Student: Which surface of the target does this 92-residue minibinder cover? The target is an intein C-terminal splicing domain-containing protein from Oscillospiraceae, possibly just one domain of it.

Target sequence: MILTAAGLVAIENIKAGDKVIATNPETFEVAEKTVLETYVRETTELLHLAINGEVIKTTFEHPFYVKDVGFVEAGKLQVGDKLVDSKGKVLVVEEQKLEITDEPVKVYNFKVDDFHTYHVGKKGILVHNADYNQNGI

Starting binder: RLARLSPAQRRWVRRIARALARLGRYGAASRRGQRSRITRAWIRDAAEQAHRIGERRGFRVMPVEDQARLFDRLLGDDEREIERALAAELQR

Predicted starting complex, target first:
């Protein structure tokens, strides 16, 4: 689920030209920003992050914003790491579990104009668009 | 070696080898003490899931504890080397 001004939208339904809620990682300004590109790929490895009671399924490479540290790839997060939502509320990593899927599953990402960030899950967890790694996710 | 395996066993080998190659990349990260404990937990997670996948597909894999020891030895090897080792274990 992705945070937009109209509410939460499933990530597979986000298209280029859509607007999402983004946070400037340097100033913490929150604004609507345009999705420039969307990406989809298949994976057989998922990381399950439990964050304030919500489980987020992500790839190892997807960067999450850690308070007072900056962006850290999901595979490098630790229990107790402090993440933030769109309102600056602290959210805590409670658990991480590896899933190896029996069949390939689709994972989605997209590029956001200007701030290069968006918010995932019902709690609106701040993440980076992963355009700096070679996979684009 | 893969030619002796069933299609389900070949898929298992490829999936597990790919996962272990990825884990090896993340297990070498700069957060040494905390990363080491996380890496051991992920090896156990992988061994448990590899065992469950084999059971669902109807072929025998080694017990979870033995699987975890093998995965720990293989962590850090290149994906093709991991594939060959896993295939060899399935053919015992």
């Amino acid at each position: 689920m992705i945070l937009t001004a109209a509410g939460l939208v499933a990530i597979e339904n986000i298209k280029a030209g859509d607007k999402v809620i983004a946070t400037n990682p340097e100033t913490f300004e929150v604004a609507e920003k345009t999705v420039l590109e969307t990406y989809v790929r298949e994976t057989t490895e998922l990381l399950h992050l439990a964050i304030n009671g919500e489980v987020i399924k992500t790839t190892f490479e997807h960067p999450f914003y850690v308070k007072d540290v900056g962006f850290v790839e999901a595979g490098k997060l630790q229990v107790g790491d402090k993440l933030v939502d769109s309102k600056g509320k602290v959210l805590v990593v409670e658990e991480q579990k590896l899933e190896i899927t029996d069949e390939p599953v689709k994972v989605y990402n997209f590029k956001v104009d200007d701030f290069h960030t968006y918010h995932v899950g019902k709690k609106g967890i701040l993440v980076h668009n992963a355009d700096y790694n070679q996979n684009g996710i | 070696r893969l030619a002796r395996l069933s299609p389900a066993q070949r898929r298992w080998v490829r999936r597990i080898a790919r996962a272990l190659a990825r884990l090896g990349r993340y297990g070498a990260a700069s957060r040494r003490g905390q990363r080491s404990r996380i890496t051991r937990a992920w090896i156990r997670d992988a061994a448990e899931q590899a065992h469950r996948i084999g059971e669902r597909r109807g072929f025998r894999v080694m017990p979870v504890e033995d699987q975890a020891r093998l995965f720990d030895r293989l962590l850090g090897d290149d994906e093709r080397e991991i594939e060959r080792a896993l295939a060899a274990e399935l053919q015992r």

Tutor: Two binder helices cover the target strand carrying Leu98 and Ile100, the neighbouring patch around Phe60, and an acidic rim that includes Glu45, Glu61, Asp102 and Glu103. Every structure and outcome here is computed, not measured.

Student: Binder Arg57, on the second helix, forms salt bridges with target Asp102 and Glu103. What happens to binding with asparagine in place of Arg57?

Tutor: It is predicted to be roughly unchanged. Asparagine makes no lasting contact, so those bridges may add little. The starting design remains the current lead.

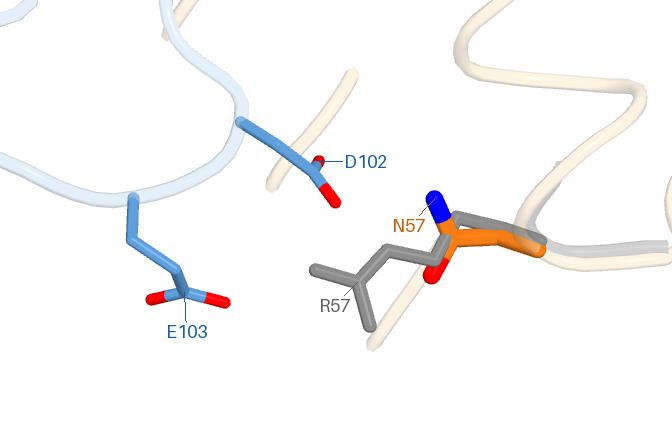
Asparagine in place of Arg57 near target Asp102 and Glu103, with the old side chain gray, the new one orange and target residues blue. Here and below, any dashes link polar atoms that lie close in one sampled model; the text counts only contacts that most of the models share.

Student: On the first helix, Arg22 touches target Phe60 and pairs with Glu45 and Glu61. Binder Tyr26 lies against target Phe60, Glu73, Gly75 and Lys76, making hydrogen bonds too. With methionine in place of Arg22 and glutamate in place of Tyr26, is predicted binding stronger or weaker?

Tutor: Weaker, and the binder cannot be placed reliably. Trading a ring for an acid beside target Glu73 could be costly, but this round cannot separate the replacements.

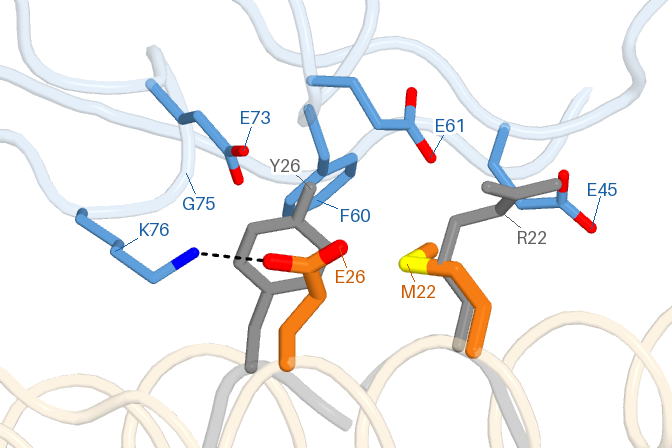
Methionine in place of Arg22 and glutamate in place of Tyr26, near target Glu45, Phe60, Glu61 and Glu73.

Student: Binder Arg31 sits in a loop, without a lasting target contact. Would glycine in place of Arg31 make the complex more or less stable?

Tutor: About equally stable, as modelled. Glycine finds no partner either.

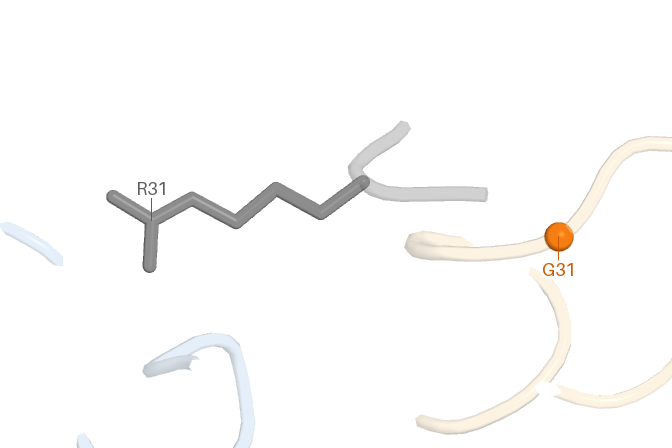
Glycine in place of Arg31, with the old binder overlaid on the new pose and no target residue close enough to draw.

Student: Binder Gln49, on the second helix, touches target Glu99 and hydrogen-bonds to the backbone of Leu98 and Ile100. How does isoleucine in place of both Gln49 and Tyr26, the ring beside target Phe60, stack up against the current lead?

Tutor: Far behind in predicted binding, with no dependable arrangement. Isoleucine offers neither a ring nor side-chain hydrogen bonds, though either replacement could be responsible.

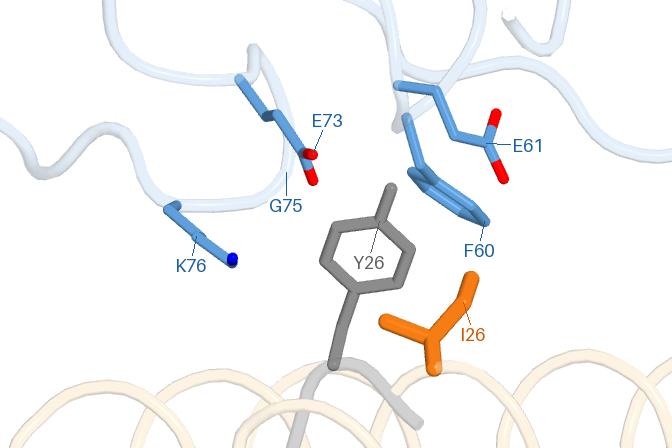
Isoleucine in place of Tyr26, near target Phe60, Glu73, Gly75 and Lys76.

Student: Trp42, on the second helix, rests against target Leu47, Phe60 and Gly75. What happens with valine in place of Trp42?

Tutor: Predicted binding hardly changes. Valine loses those contacts, while binder Ile53 and Arg56 reach target Asp102, perhaps compensating.

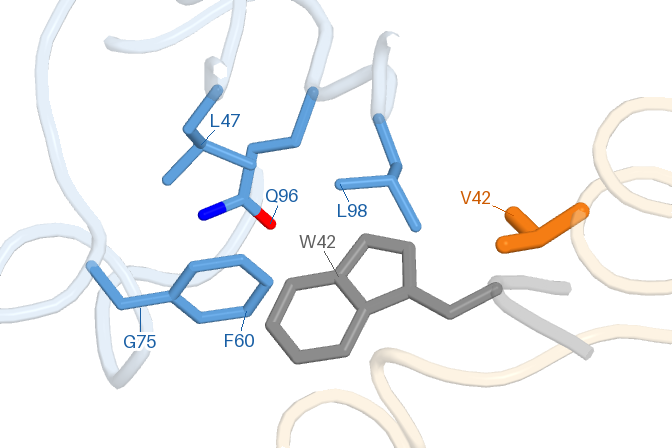
Valine in place of Trp42, near target Leu47, Phe60 and Gly75.

Student: Back in the unengaged loop, is binding stronger or weaker with lysine in place of Arg31?

Tutor: Neither, by prediction. Lysine keeps the charge and likewise stays off the target.

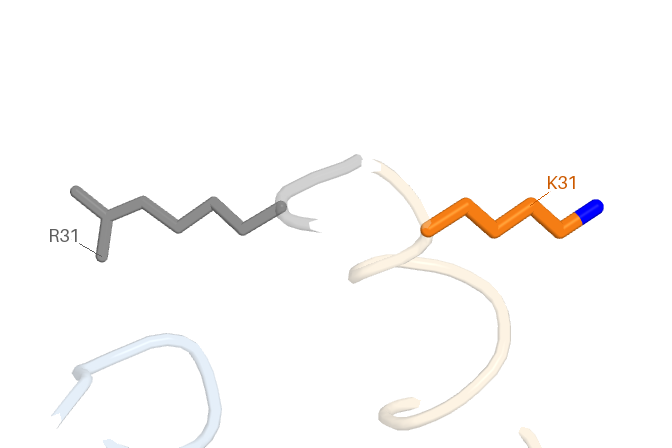
Lysine in place of Arg31, with the old binder overlaid on the new pose.

Student: Arg15, on the first helix, touches target Thr44 and Pro104, bonds to the Asp102 backbone and pairs with Glu103. Binder loop residue Gln34 has no partner. Is the complex more or less stable with lysine in place of Arg15 and phenylalanine in place of Gln34?

Tutor: It is computed to be about equally stable. Lysine meets target Ile100 and bonds to the backbone of Thr101 and Asp102, plausibly an even trade. Phenylalanine stays unengaged.

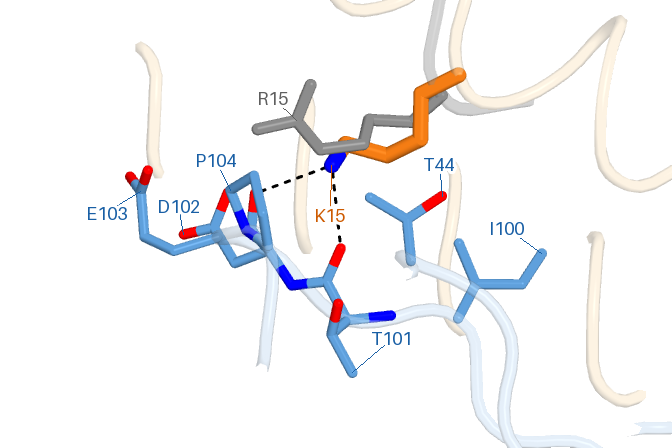
Lysine in place of Arg15, near target Thr44 and Ile100 through Pro104.

Student: How does serine in place of the partnerless Arg31 compare with the current lead?

Tutor: Roughly level in predicted binding. This small polar residue finds no target partner either.

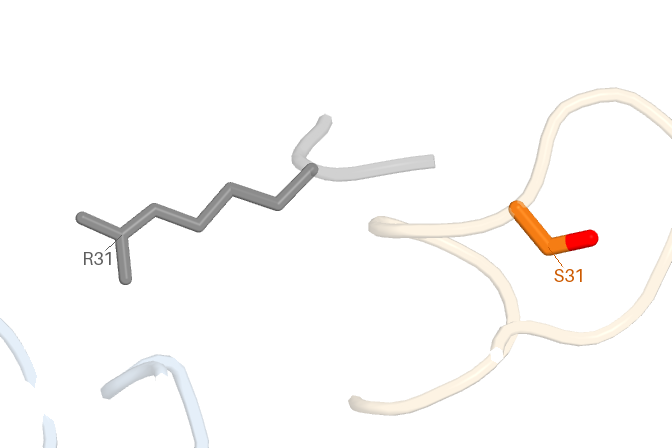
Serine in place of Arg31, with the old binder overlaid on the new pose.

Student: And what happens with proline in place of Arg31?

Tutor: Expected binding stays much the same. Proline makes no lasting contact, and the loop seems to tolerate its rigidity.

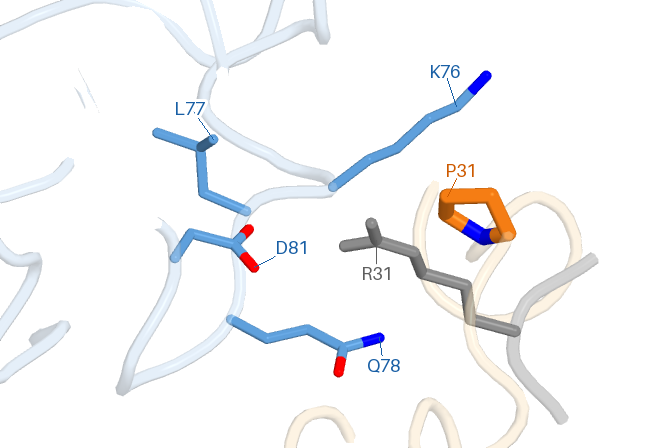
Proline in place of Arg31, with target Lys76, Leu77, Gln78 and Asp81.

Student: Asp45, on the binder's second helix, hydrogen-bonds to the backbone of target Leu98. Stronger or weaker with serine in place of Asp45 and alanine in place of Arg31?

Tutor: About equal, as predicted. Serine keeps that bond, which may be sufficient, and alanine stays off the target.

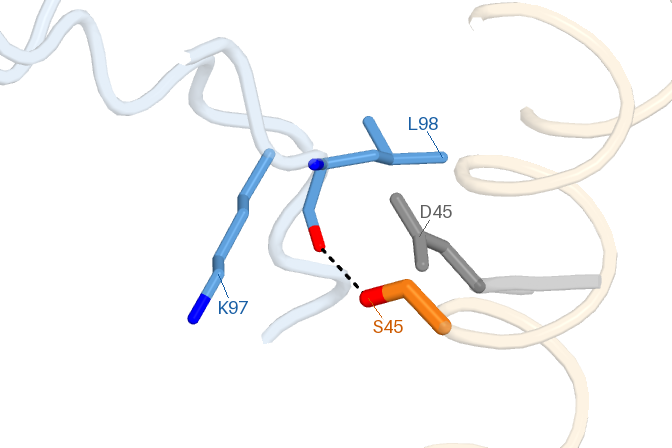
Serine in place of Asp45, near target Lys97 and Leu98.

Student: Ala19, on the first helix, touches target Ile100. Would threonine in place of Ala19 leave the complex more or less stable?

Tutor: About equally stable in the model. Threonine keeps that contact and hydrogen-bonds to target Glu45, perhaps only repaying the cost of shedding water. The starting design still leads.

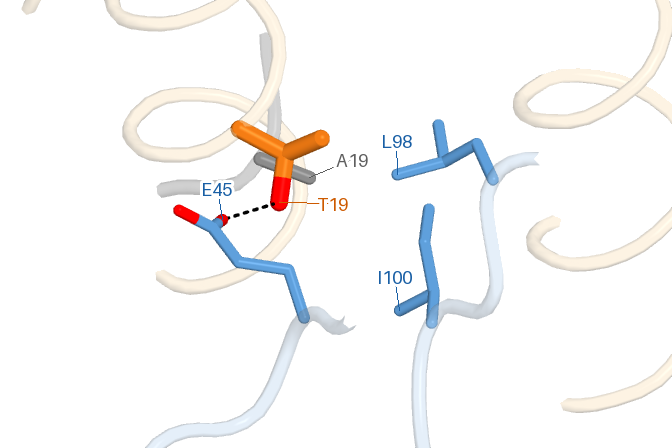
Threonine in place of Ala19, near target Glu45, Leu98 and Ile100.

Student: Binder Arg22 has its salt bridges but also sits near the target's positive Arg41. The binder's own Ala41, on the second helix, has no partner. How do methionine in place of Arg22 and arginine in place of Ala41 stack up?

Tutor: Far ahead in predicted binding, and this becomes the current lead. Methionine lies against target Glu45 and Phe60 without that charge repulsion, the new arginine pairs with target Glu95, and binder Trp42 gains a bond to the backbone of target Gln96. Either replacement or both may be responsible. Since methionine is acceptable here, Glu26 looks the likelier cause of the earlier setback.

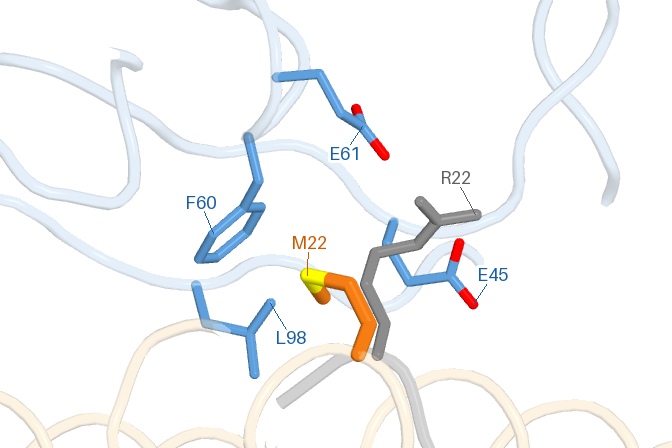
Methionine in place of Arg22, near target Glu45, Phe60, Glu61 and Leu98.

Student: Binder Met22 now touches target Glu45 and Phe60, while Ala46, on the second helix, only grazes target Leu98 and Ile100. What happens with isoleucine in place of Met22 and asparagine in place of Ala46?

Tutor: Predicted binding gets much weaker, and no trustworthy placement emerges. Asparagine may crowd a polar group against nonpolar residues, though isoleucine could also contribute.

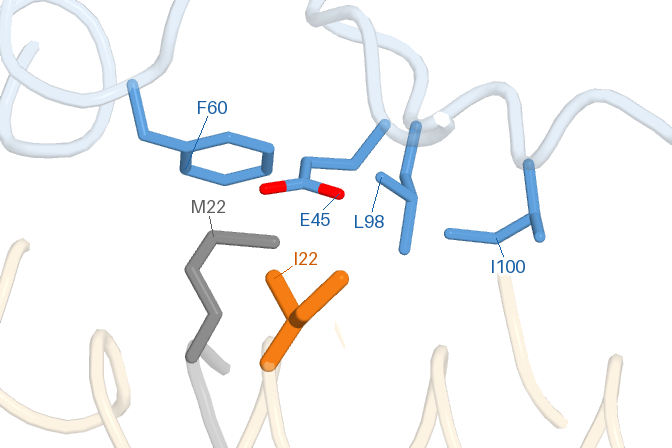
Isoleucine in place of Met22, near target Glu45, Phe60, Leu98 and Ile100.

Student: Binder Gln49 still reaches along target Leu98, Glu99 and Ile100. Stronger or weaker with threonine in place of Gln49?

Tutor: Weaker, by prediction. Threonine touches only Ile100, so a short, branched side chain probably spans this strand poorly.

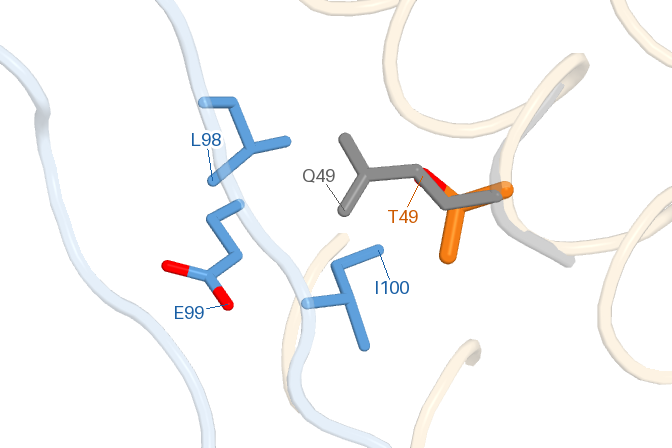
Threonine in place of Gln49, near target Leu98, Glu99 and Ile100.

Student: Trp12, on the first helix, has no lasting target contact. Is the complex more or less stable with leucine in place of Trp12?

Tutor: Less stable, as modelled. Leucine makes no contact either, so direct contacts don't explain it. Binder Ile16 loses target Ile100, hinting that tryptophan helps position the helix.

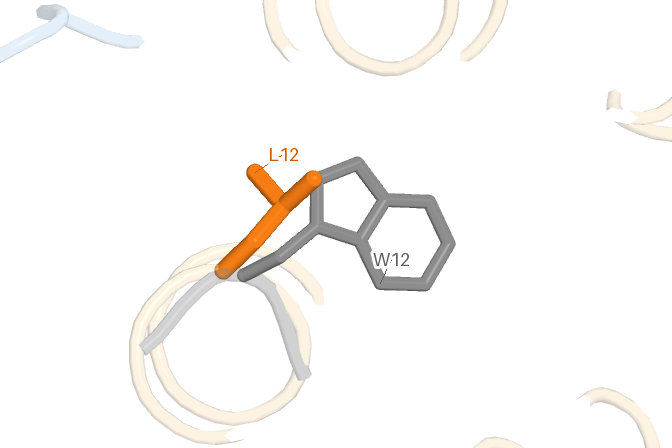
Leucine in place of Trp12, with no target residue close enough to draw.

Student: How does isoleucine in place of Ala46 alone compare, given how lightly alanine brushes target Leu98 and Ile100?

Tutor: Far behind the current lead in predicted binding. Isoleucine presses against both, but binder Ile16, Met22 and Leu23 lose target Ile100, Glu45 and Phe60, respectively. The bulk may prop the first helix away.

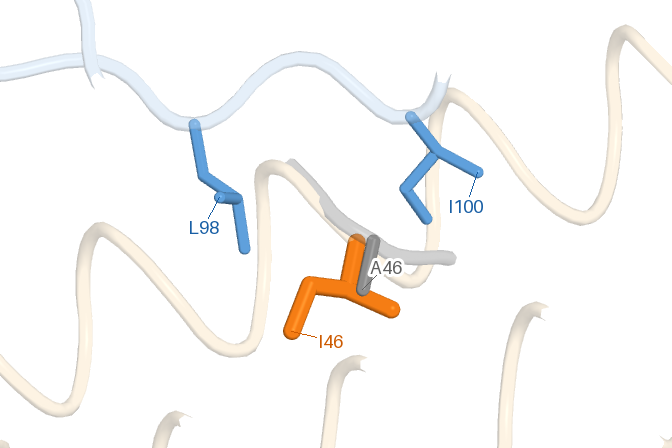
Isoleucine in place of Ala46, near target Leu98 and Ile100.

Student: Leu23, on the first helix, touches target Phe60 and Leu98. What happens with isoleucine in place of Leu23?

Tutor: Predicted binding improves, and the replacement joins the current lead. Isoleucine keeps only Leu98, and binder Met22 loses target Glu45, so the contacts don't account for the gain.

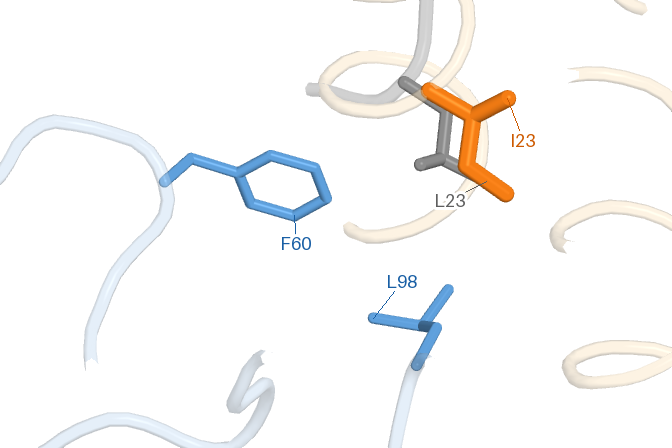
Isoleucine in place of Leu23, near target Phe60 and Leu98.

Student: In this lead, binder Gln49 bonds to the target backbone and touches Glu99 and Ile100. Stronger or weaker with glutamate in place of Gln49?

Tutor: Stronger, by prediction, so it is carried forward. Glutamate loses the backbone bonds but still lies along both residues. Binder Arg52 now bonds to the backbone of target Ile100, and binder Arg41 settles against target Glu95. Since threonine fares worse, reach may matter more here than the original bonds.

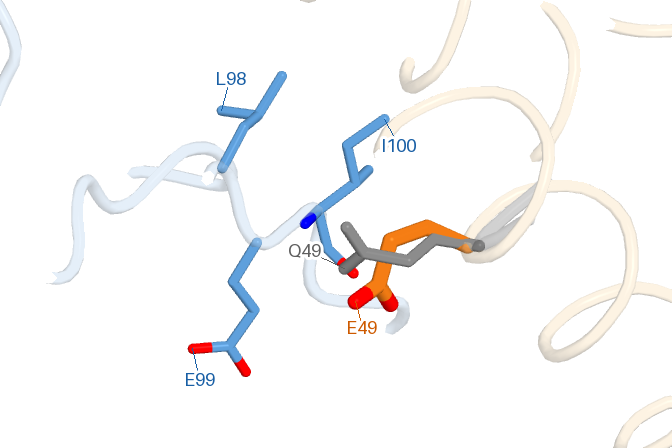
Glutamate in place of Gln49, near target Leu98, Glu99 and Ile100.

Student: Binder Ala46 still just skims target Leu98 and Ile100. Would tryptophan in place of Ala46 make the complex more or less stable?

Tutor: Far less stable, as computed. Tryptophan contacts target Leu98 through Ile100 and bonds to the Leu98 backbone, but the binder shifts. Its Arg15 loses target Thr44 and the Asp102 bond, and its Ile16 loses target Ile100. There seems to be too little room.

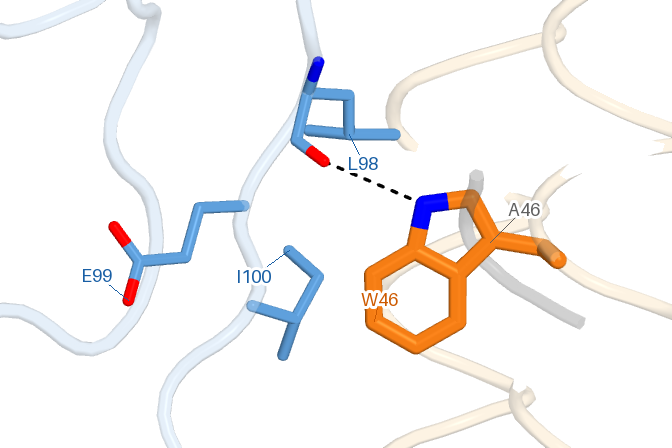
Tryptophan in place of Ala46, near target Leu98, Glu99 and Ile100.

Student: Which design comes out best overall?

Tutor: The one carrying Met22, Ile23, Arg41 and Glu49. Its predicted binding is far better than the start's, with a confidently modelled interface.

Final binder: RLARLSPAQRRWVRRIARALAMIGRYGAASRRGQRSRITRRWIRDAAEEAHRIGERRGFRVMPVEDQARLFDRLLGDDEREIERALAAELQR

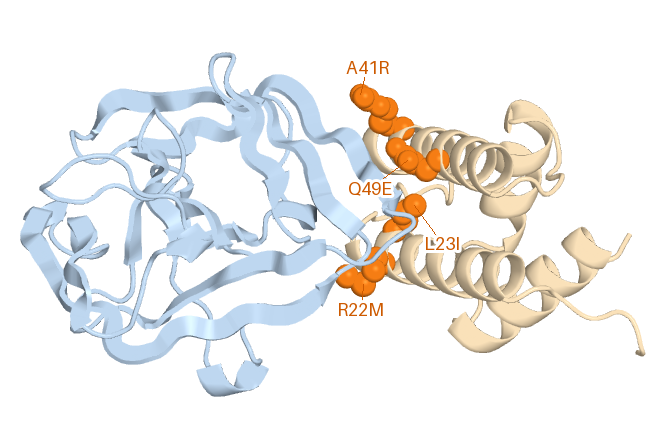
The whole final complex, target pale blue and binder pale orange, with side chains that differ from the start as orange spheres.

Student: So what does this target want from a binder?

Tutor: The predictions favor a nonpolar face on the first helix: Ile16 and Ala19 against target Ile100, Met22 against target Phe60, and Ile23 against target Leu98. Alongside, binder Tyr26 supplies a ring beside target Phe60 and a hydrogen bond to Glu73, and binder Arg18 pairs with target Glu45.

On the second helix, the favored design has Arg41 facing target Glu95, a hydrogen-bonding residue at 45, and the long side chains of Glu49 and Arg52 along the target strand. Binder positions 15, 31, 42 and 57 tolerate the replacements tried.

The predictions argue against enlarging Ala46, shortening position 49 to threonine or trading Trp12 for leucine. They also suggest keeping Tyr26, although it is only ever replaced together with another residue.